# Designing a minibinder against GbpR

The target is the HTH-type transcriptional regulator GbpR from Variovorax paradoxus.

Target sequence: MDQPEADQLRVVVGALPNMAGELLPEAVARLHAAYPSMRVRVVSGTNAQLMTQLRQGEIDLVLGRLAQASAMADLAFEHLYSEPLRLVVRPGHPLAARRKPSLDALAAYPLVLPVSGTLIRHTADAFLIAQGLALPNQLVEATDTSFAVGLLQRSEAVWFAPQGAVEGLLASGELKRVAIDTANTEGPVGLTVRRTVEHSEGARLLIEEIRGIVRQRKG

Starting binder sequence: GLRFRTRFRGVVRDGDGEYWRVRVVVVRDEDDDDDDDAPVFIFFEAAEADAEPTDFDFRRVLRLR

Modelled complex:
């Protein structure tokens, strides 16, 4: 058996909060099916932390929603698709059974939002402000999907989450969508890379898997 | 051959009050006559102190691909 360190392909990918649930795991699974010995490292963190690591060469690419302009200096963002935020709750939540719940009904429940200072939170805030809704007294700020799901299963909290974080949970029935139109929360999701560096072979292969999954979802 | 076409160029102000030039660029193969599938890239660069913000709306710019 050959030693794994010789000529081994490798890739280090940054996953923004809420992007680790569906797209990136599927891409890595496909990559490993094709290249069983490839070494993959997935790094989590804030937008600022991941972009710093990307500039320094510590990670090869970041997958997620477009960062604020100051985080993007000297980087390139490839737009892959756009997605809205979704209001989601536990199965059996009073709002889950309503065909046309009013936005005012949200005031009766705790709200889970993205952490302040993120573009996702800015989008959520703008939606609530445009609808004339004040933040409820019971507010939880969370980035971690596992925490948010755990809280939702134990309460009547409503989570305003990016679609990519919850689409698998909605498909499995672990969460239910509140039927409120949030289309105006749409924002770009894609790949952020260094502008001036050719991709390593491992990075190129992962990027192609990600692009392929996105194309399949559109078709 | 790949070709680069600027779809949008403007100046945005981020949450820290700094001004940034934004460019939205479509990259297409010279053999491809359909821009709908072409990759779209977004770049940011520091803007000069006298820059004036433009109306930048990702939804409009990306949908007009």
């Amino acid at each position: 058996m050959d030693q794994p360190e010789a000529d081994q392909l490798r890739v280090v990918v940054g996953a923004l909060p809420n992007m680790a649930g569906e797209l990136l795991p599927e891409a890595v699974a496909r990559l490993h099916a094709a290249y069983p010995s490839m070494r993959v490292r997935v790094v989590s963190g804030t937008n600022a932390q991941l972009m710093t690591q990307l500039r320094q060469g510590e990670i090869d690419l970041v997958l997620g929603r477009l960062a604020q302009a100051s985080a993007m200096a000297d980087l390139a963002f490839e737009h892959l698709y756009s997605e809205p935020l979704r209001l989601v709750v536990r199965p059996g939540h009073p709002l889950a059974a309503r065909r046309k719940p009013s936005l005012d009904a949200l005031a009766a429940y705790p709200l889970v939002l993205p952490v302040s200072g993120t573009l996702i939170r800015h989008t959520a805030d703008a939606f609530l402000i445009a609808q004339g809704l004040a933040l409820p007294n019971q507010l939880v700020e969370a980035t971690d999907t596992s925490f948010a799901v755990g809280l939702l299963q134990r309460s009547e909290a409503v989570w305003f989450a990016p679609q990519g974080a919850v689409e698998g949970l909605l498909a499995s029935g672990e969460l239910k969508r509140v039927a409120i139109d949030t289309a105006n929360t749409e924002g770009p999701v894609g790949l952020t890379v260094r502008r001036t560096v050719e991709h390593s072979e491992g990075a190129r292969l992962l990027i192609e898997e990600i692009r392929g999954i996105v194309r399949q979802r559109k078709g | 051959g790949l070709r680069f076409r600027t779809r949008f160029r403007g100046v945005v102000r981020d949450g820290d009050g700094e001004y940034w030039r934004v460019r939205v660029v479509v990259v297409r193969d010279e053999d491809d006559d359909d821009d709908d599938d072409a990759p779209v890239f977004i770049f940011f660069e520091a803007a000069e102190a006298d820059a004036e913000p433009t109306d930048f709306d990702f939804r409009r710019v990306l949908r007009l691909r």

Every structure and outcome here comes from computation, with nothing measured in an assay.

## The binder's second strand, helix and loop

The first design makes R23Y in the binder's second strand, where the arginine sits near a like charge, target R195. The substitution is computed to be unfavorable, and the starting sequence remains the template, the best design so far. The variant cannot be placed reliably on the target, so its contacts do not explain why removing an apparent repulsion fails to help.

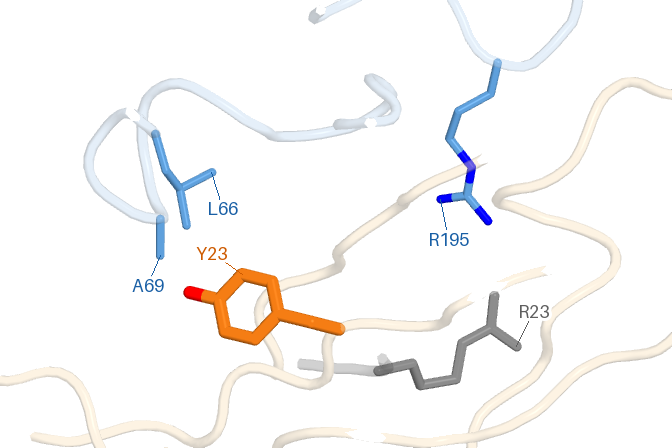
R23Y laid onto the template's pose near target L66, A69 and R195, with the old side chain gray, the new one orange and target residues blue. These views use one predicted model apiece and draw its polar contacts as dashes; the description keeps to bonds found in a majority of the models.

L62Y changes a leucine in the binder's helix that rests against target H79 and P188. The result is a poorer predicted binder and is dropped. No dependable binding arrangement emerges; the aromatic ring may be too bulky for this site.

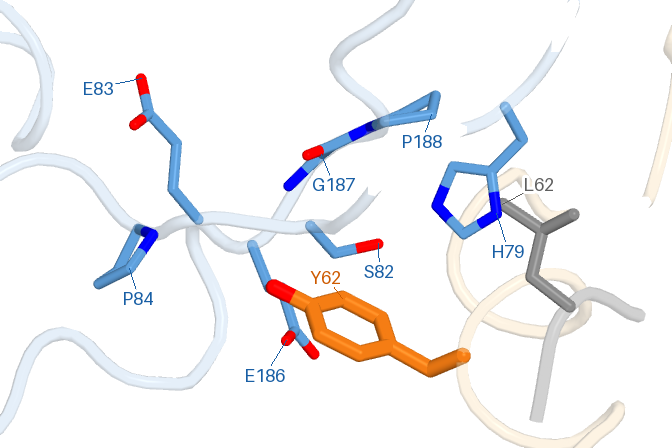
L62Y laid onto the template's pose, with target H79, S82, E186 and P188.

G15L replaces a binder loop glycine that has no consistent contact with the target. This is computed to be strongly favorable and becomes the template. The leucine lies against target Q68, T118 and H122, probably burying surface that glycine, with no side chain, leaves uncovered.

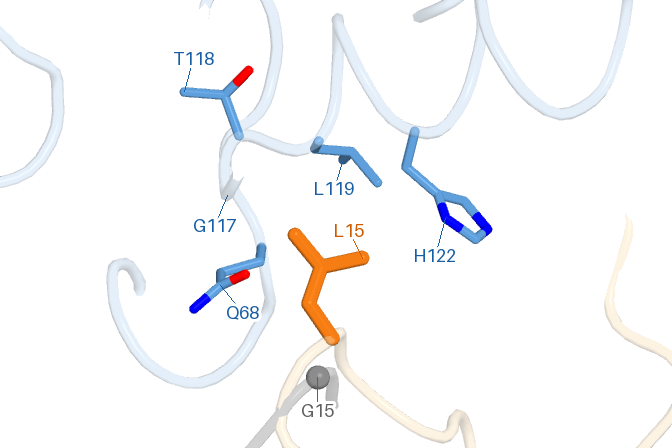
G15L with target Q68, T118 and H122.

## The binder's first and third strands

In the binder's third strand, F41N replaces a ring that lies against target E78. The design is a much poorer predicted binder and is set aside. Its position on the target is uncertain. The small, polar asparagine presumably cannot provide the broad nonpolar face of phenylalanine.

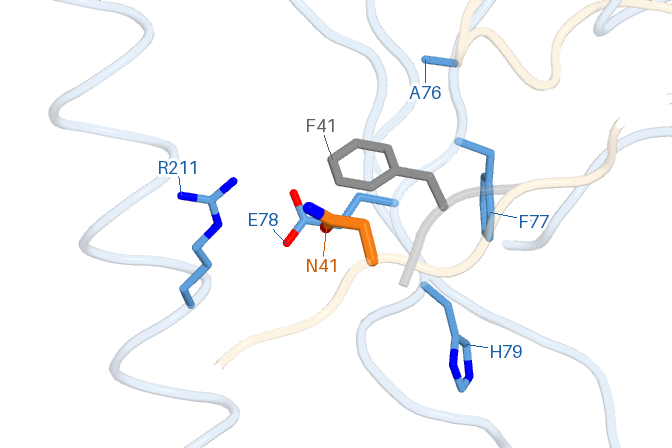
F41N laid onto the template's pose, with target A76, F77, E78 and H79.

D14A shortens a residue in the binder's first strand that contacts target Q68 and A69 and hydrogen-bonds to S70. It is computed to be unfavorable, so the aspartate stays. Alanine only grazes A69 and S70, and its side chain cannot accept a hydrogen bond, which likely accounts for the loss.

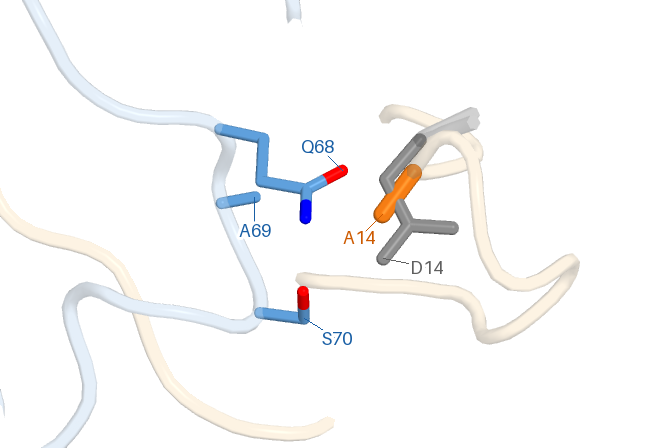
D14A with target Q68, A69 and S70.

F41H puts a different ring in place of the binder phenylalanine beside target E78. This proves strongly unfavorable in the calculation and is not kept. Histidine still touches E78, but the binder shifts on the target. Together with F41N, this suggests that the position needs a large hydrophobic side chain, and that a smaller, polar ring will not do.

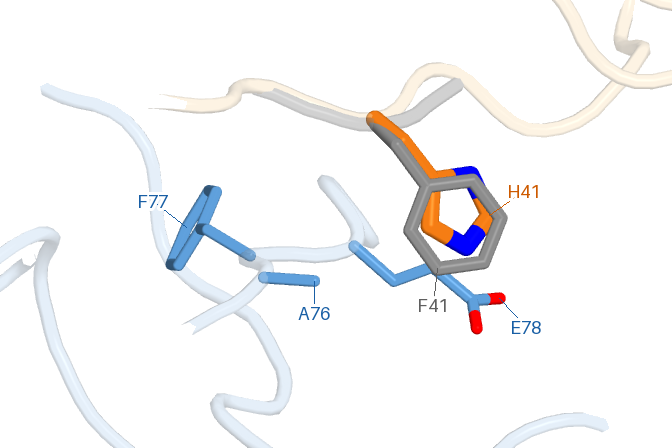
F41H with target A76, F77 and E78.

With D14K, lysine replaces the binder aspartate that meets target Q68, A69 and S70. A much poorer predicted binder results, and the template is unchanged. The modelled complex is unreliable. Like alanine, lysine lacks a side-chain acceptor for S70, and its length and positive charge may add to the mismatch.

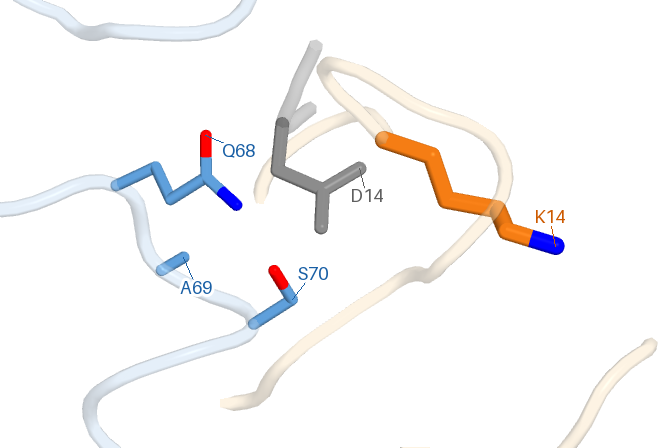
D14K with target Q68, A69 and S70.

## The binder's helix and the edges of the interface

The next design is D16E+L62F+R63K+R65Y. In the template, binder D16 brushes target Q68 and S70, L62 meets H79 and P188, R63 forms a salt bridge with E186, and R65 has no lasting contact. The combination is computed to be unfavorable, and none of it is carried forward.

Binder E16 and F62 keep their predecessors' partners, while K63 and Y65 make no persistent contact. Both the E186 salt bridge and the hydrogen bond from binder D14 to target S70 disappear. No single substitution can be blamed.

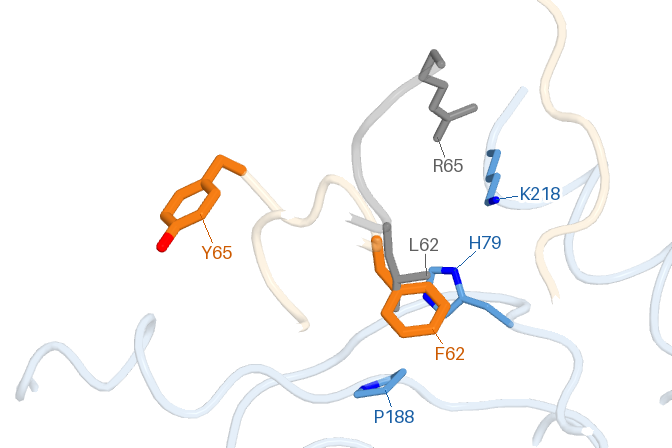
L62F and R65Y with target H79, P188 and K218.

P39N alters a proline in the binder's third strand that only skims target E78. Predicted binding is essentially unchanged, and the template keeps proline. Asparagine makes light contact with target E78 and R211, apparently too little to matter.

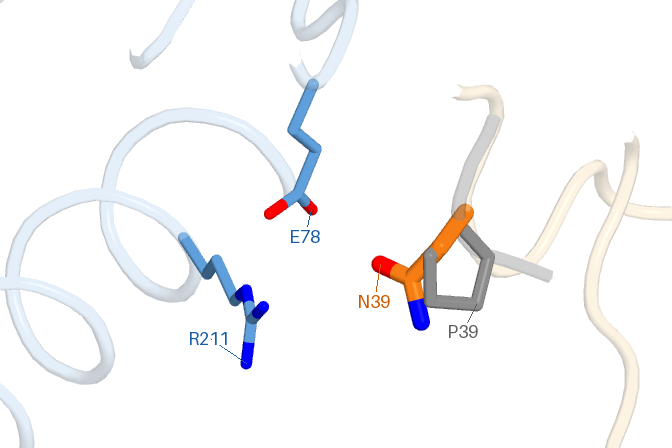
P39N with target E78 and R211.

R63N replaces the binder arginine that pairs with target E186. The substitution is computed to be about neutral and is not adopted. Asparagine has no regular partner on the target, so the salt bridge seems to contribute little, as is common for exposed charge pairs.

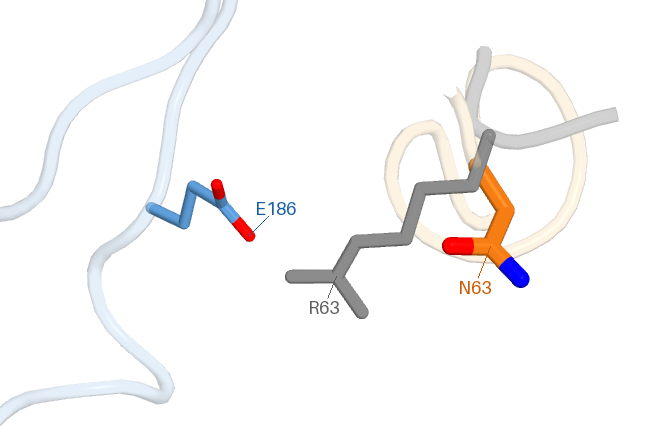
R63N with target E186.

R63H puts histidine in place of that same binder partner of target E186. The design is neither a better nor a poorer predicted binder, and arginine stays. Histidine makes only a glancing contact with E186, supporting the view that this salt bridge is dispensable.

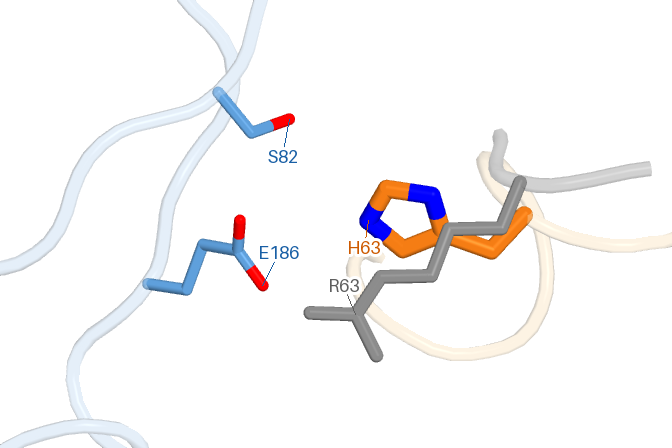
R63H with target S82 and E186.

L62W brings the largest side chain to the binder position that rests on target H79 and P188. The computed effect is strongly unfavorable, and leucine is retained. Tryptophan keeps both partners and adds target S82 and E186, but the binder moves: its F58 loses target L66, and its R59 no longer lies against N184 and E186.

Extra contacts at one residue can thus cost contacts elsewhere. All three designs with an aromatic residue here fare worse, suggesting limited room, although L62F comes with other changes.

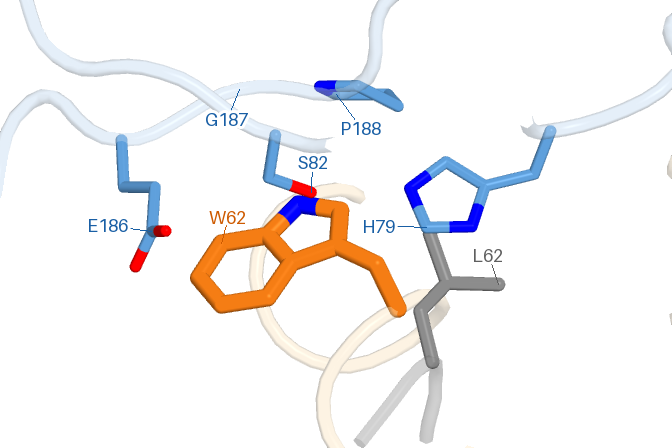
L62W with target H79, S82, E186 and P188.

## The binder's third strand and nearby contacts

F44L changes a ring in the binder's third strand that sits among target L66, A69 and M72. This gives a much poorer predicted binder and is discarded. No trustworthy placement is found. Leucine is hydrophobic too, so the patch probably needs the size or flat shape of phenylalanine.

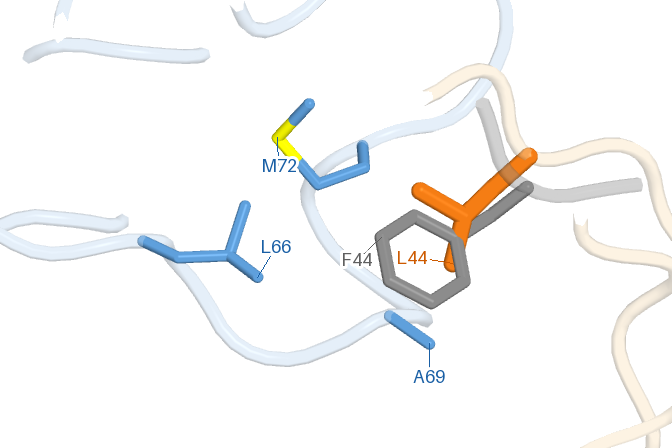
F44L with target L66, A69 and M72.

L15K puts a charged residue where the binder's leucine covers target Q68, T118 and H122. The change is computed to be unfavorable, so L15 remains. Lysine contacts target G117 instead, and binder D14 loses its hydrogen bond to S70. As the comparison with glycine also suggests, this site appears to reward a side chain that offers compact nonpolar bulk.

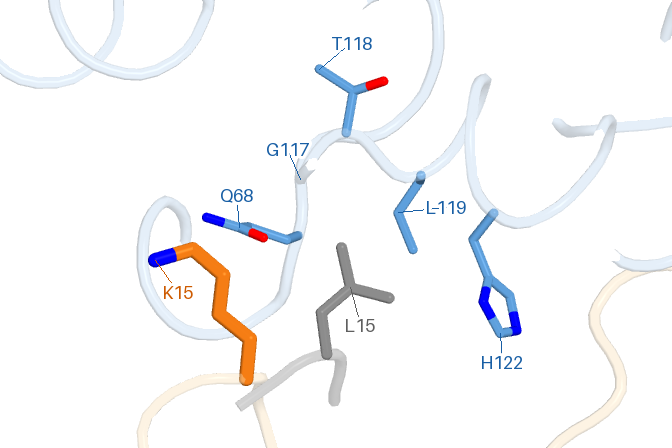
L15K with target Q68, G117, T118 and H122.

P39R replaces the binder proline at the fringe of target E78. The design is a better predicted binder and takes over as the template. Arginine lies along E78 and forms a salt bridge with it, despite the like charge of target R211 nearby. Since asparagine makes no difference here, the gain likely comes from arginine's reach and charge more than from removing proline.

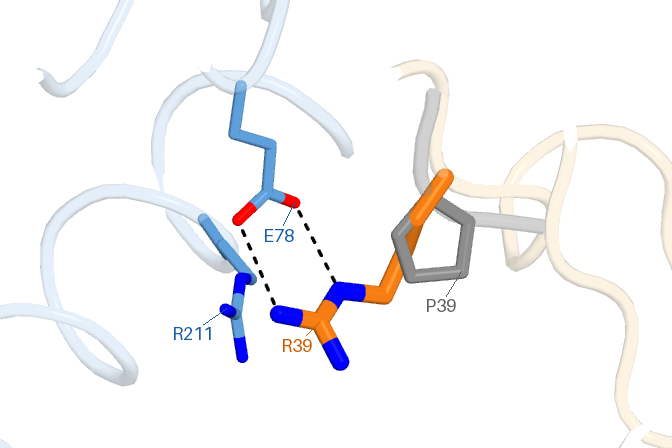
P39R with target E78 and R211.

E18R+D37N+E45D+R59N changes several parts of the binder at once. Beforehand, binder E18 and E45 have no stable contacts, D37 grazes target R215, and R59 rests against N184 and E186 while hydrogen-bonding to the N184 backbone. Together the substitutions are computed to be favorable, and all four enter the template.

Binder R18 now brushes target S70, and N37 still grazes R215. Binder D45 forms a salt bridge with target R195, though near the like charge of D74, and N59 contacts E186 and hydrogen-bonds to its backbone. Elsewhere, binder R39 settles against target R211, and binder D16 loses a hydrogen bond to Q68. The salt bridge may help, but no design isolates its effect.

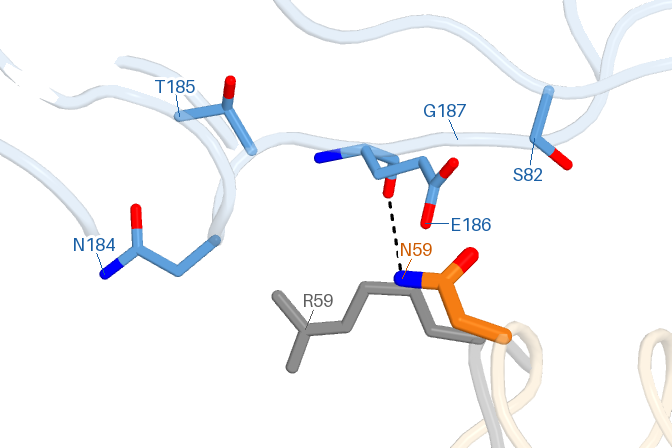
R59N with target N184, T185 and E186.

F58Q replaces a ring in the binder's helix that touches target L66. The variant is a poorer predicted binder and is not retained. Glutamine contacts target P188 instead, so the likely cost is the lost hydrophobic contact with L66.

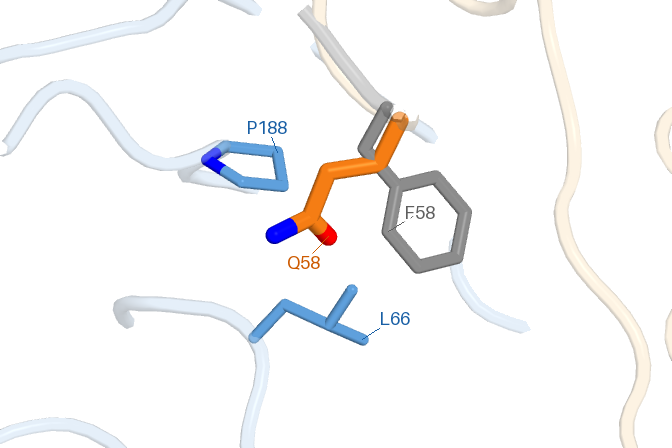
F58Q with target L66 and P188.

## The whole interface

The best design carries G15L+E18R+D37N+P39R+E45D+R59N. It is a much better predicted binder than the start, and its interface is modelled with confidence.

Final binder sequence: GLRFRTRFRGVVRDLDGRYWRVRVVVVRDEDDDDDDNARVFIFFDAAEADAEPTDFDFNRVLRLR

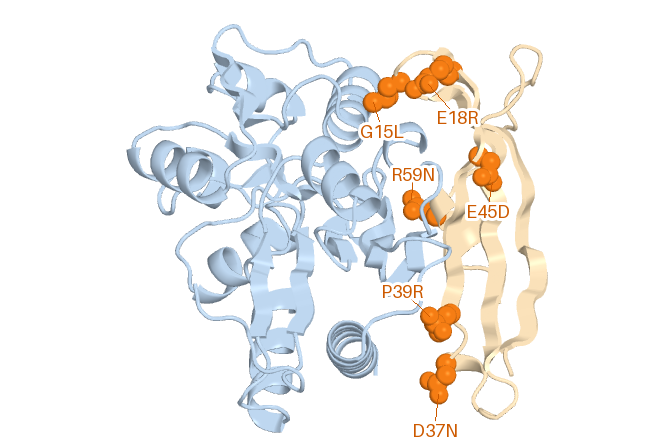
The final complex, with the target pale blue, the binder pale orange and the side chains that differ from the start as orange spheres.

The predictions favor a binder that pairs a strand with the target's own, through backbone hydrogen bonds from binder V40 and I42 to target H79 and F77. Around this pairing they favor large hydrophobic side chains: binder F41 against target E78, F44 against L66, A69 and M72, and F58 against L66. Binder W20, on target A69, S70 and A73, and F43, on A76 and R195, also line the interface but are never varied.

Leucine is the preferred residue among those tried at binder position 15, facing target Q68, T118 and H122, and at position 62, facing H79 and P188. The favored polar contacts are binder D14 hydrogen-bonding to target S70 and binder R39 pairing with E78. Binder D45 and N59 are supported only as part of a group, while position 63 tolerates losing its salt bridge.

The predictions argue against smaller or more polar replacements at binder positions 41, 44 and 58, bulky rings at 62, glycine or lysine at 15, alanine or lysine at 14, and tyrosine at 23.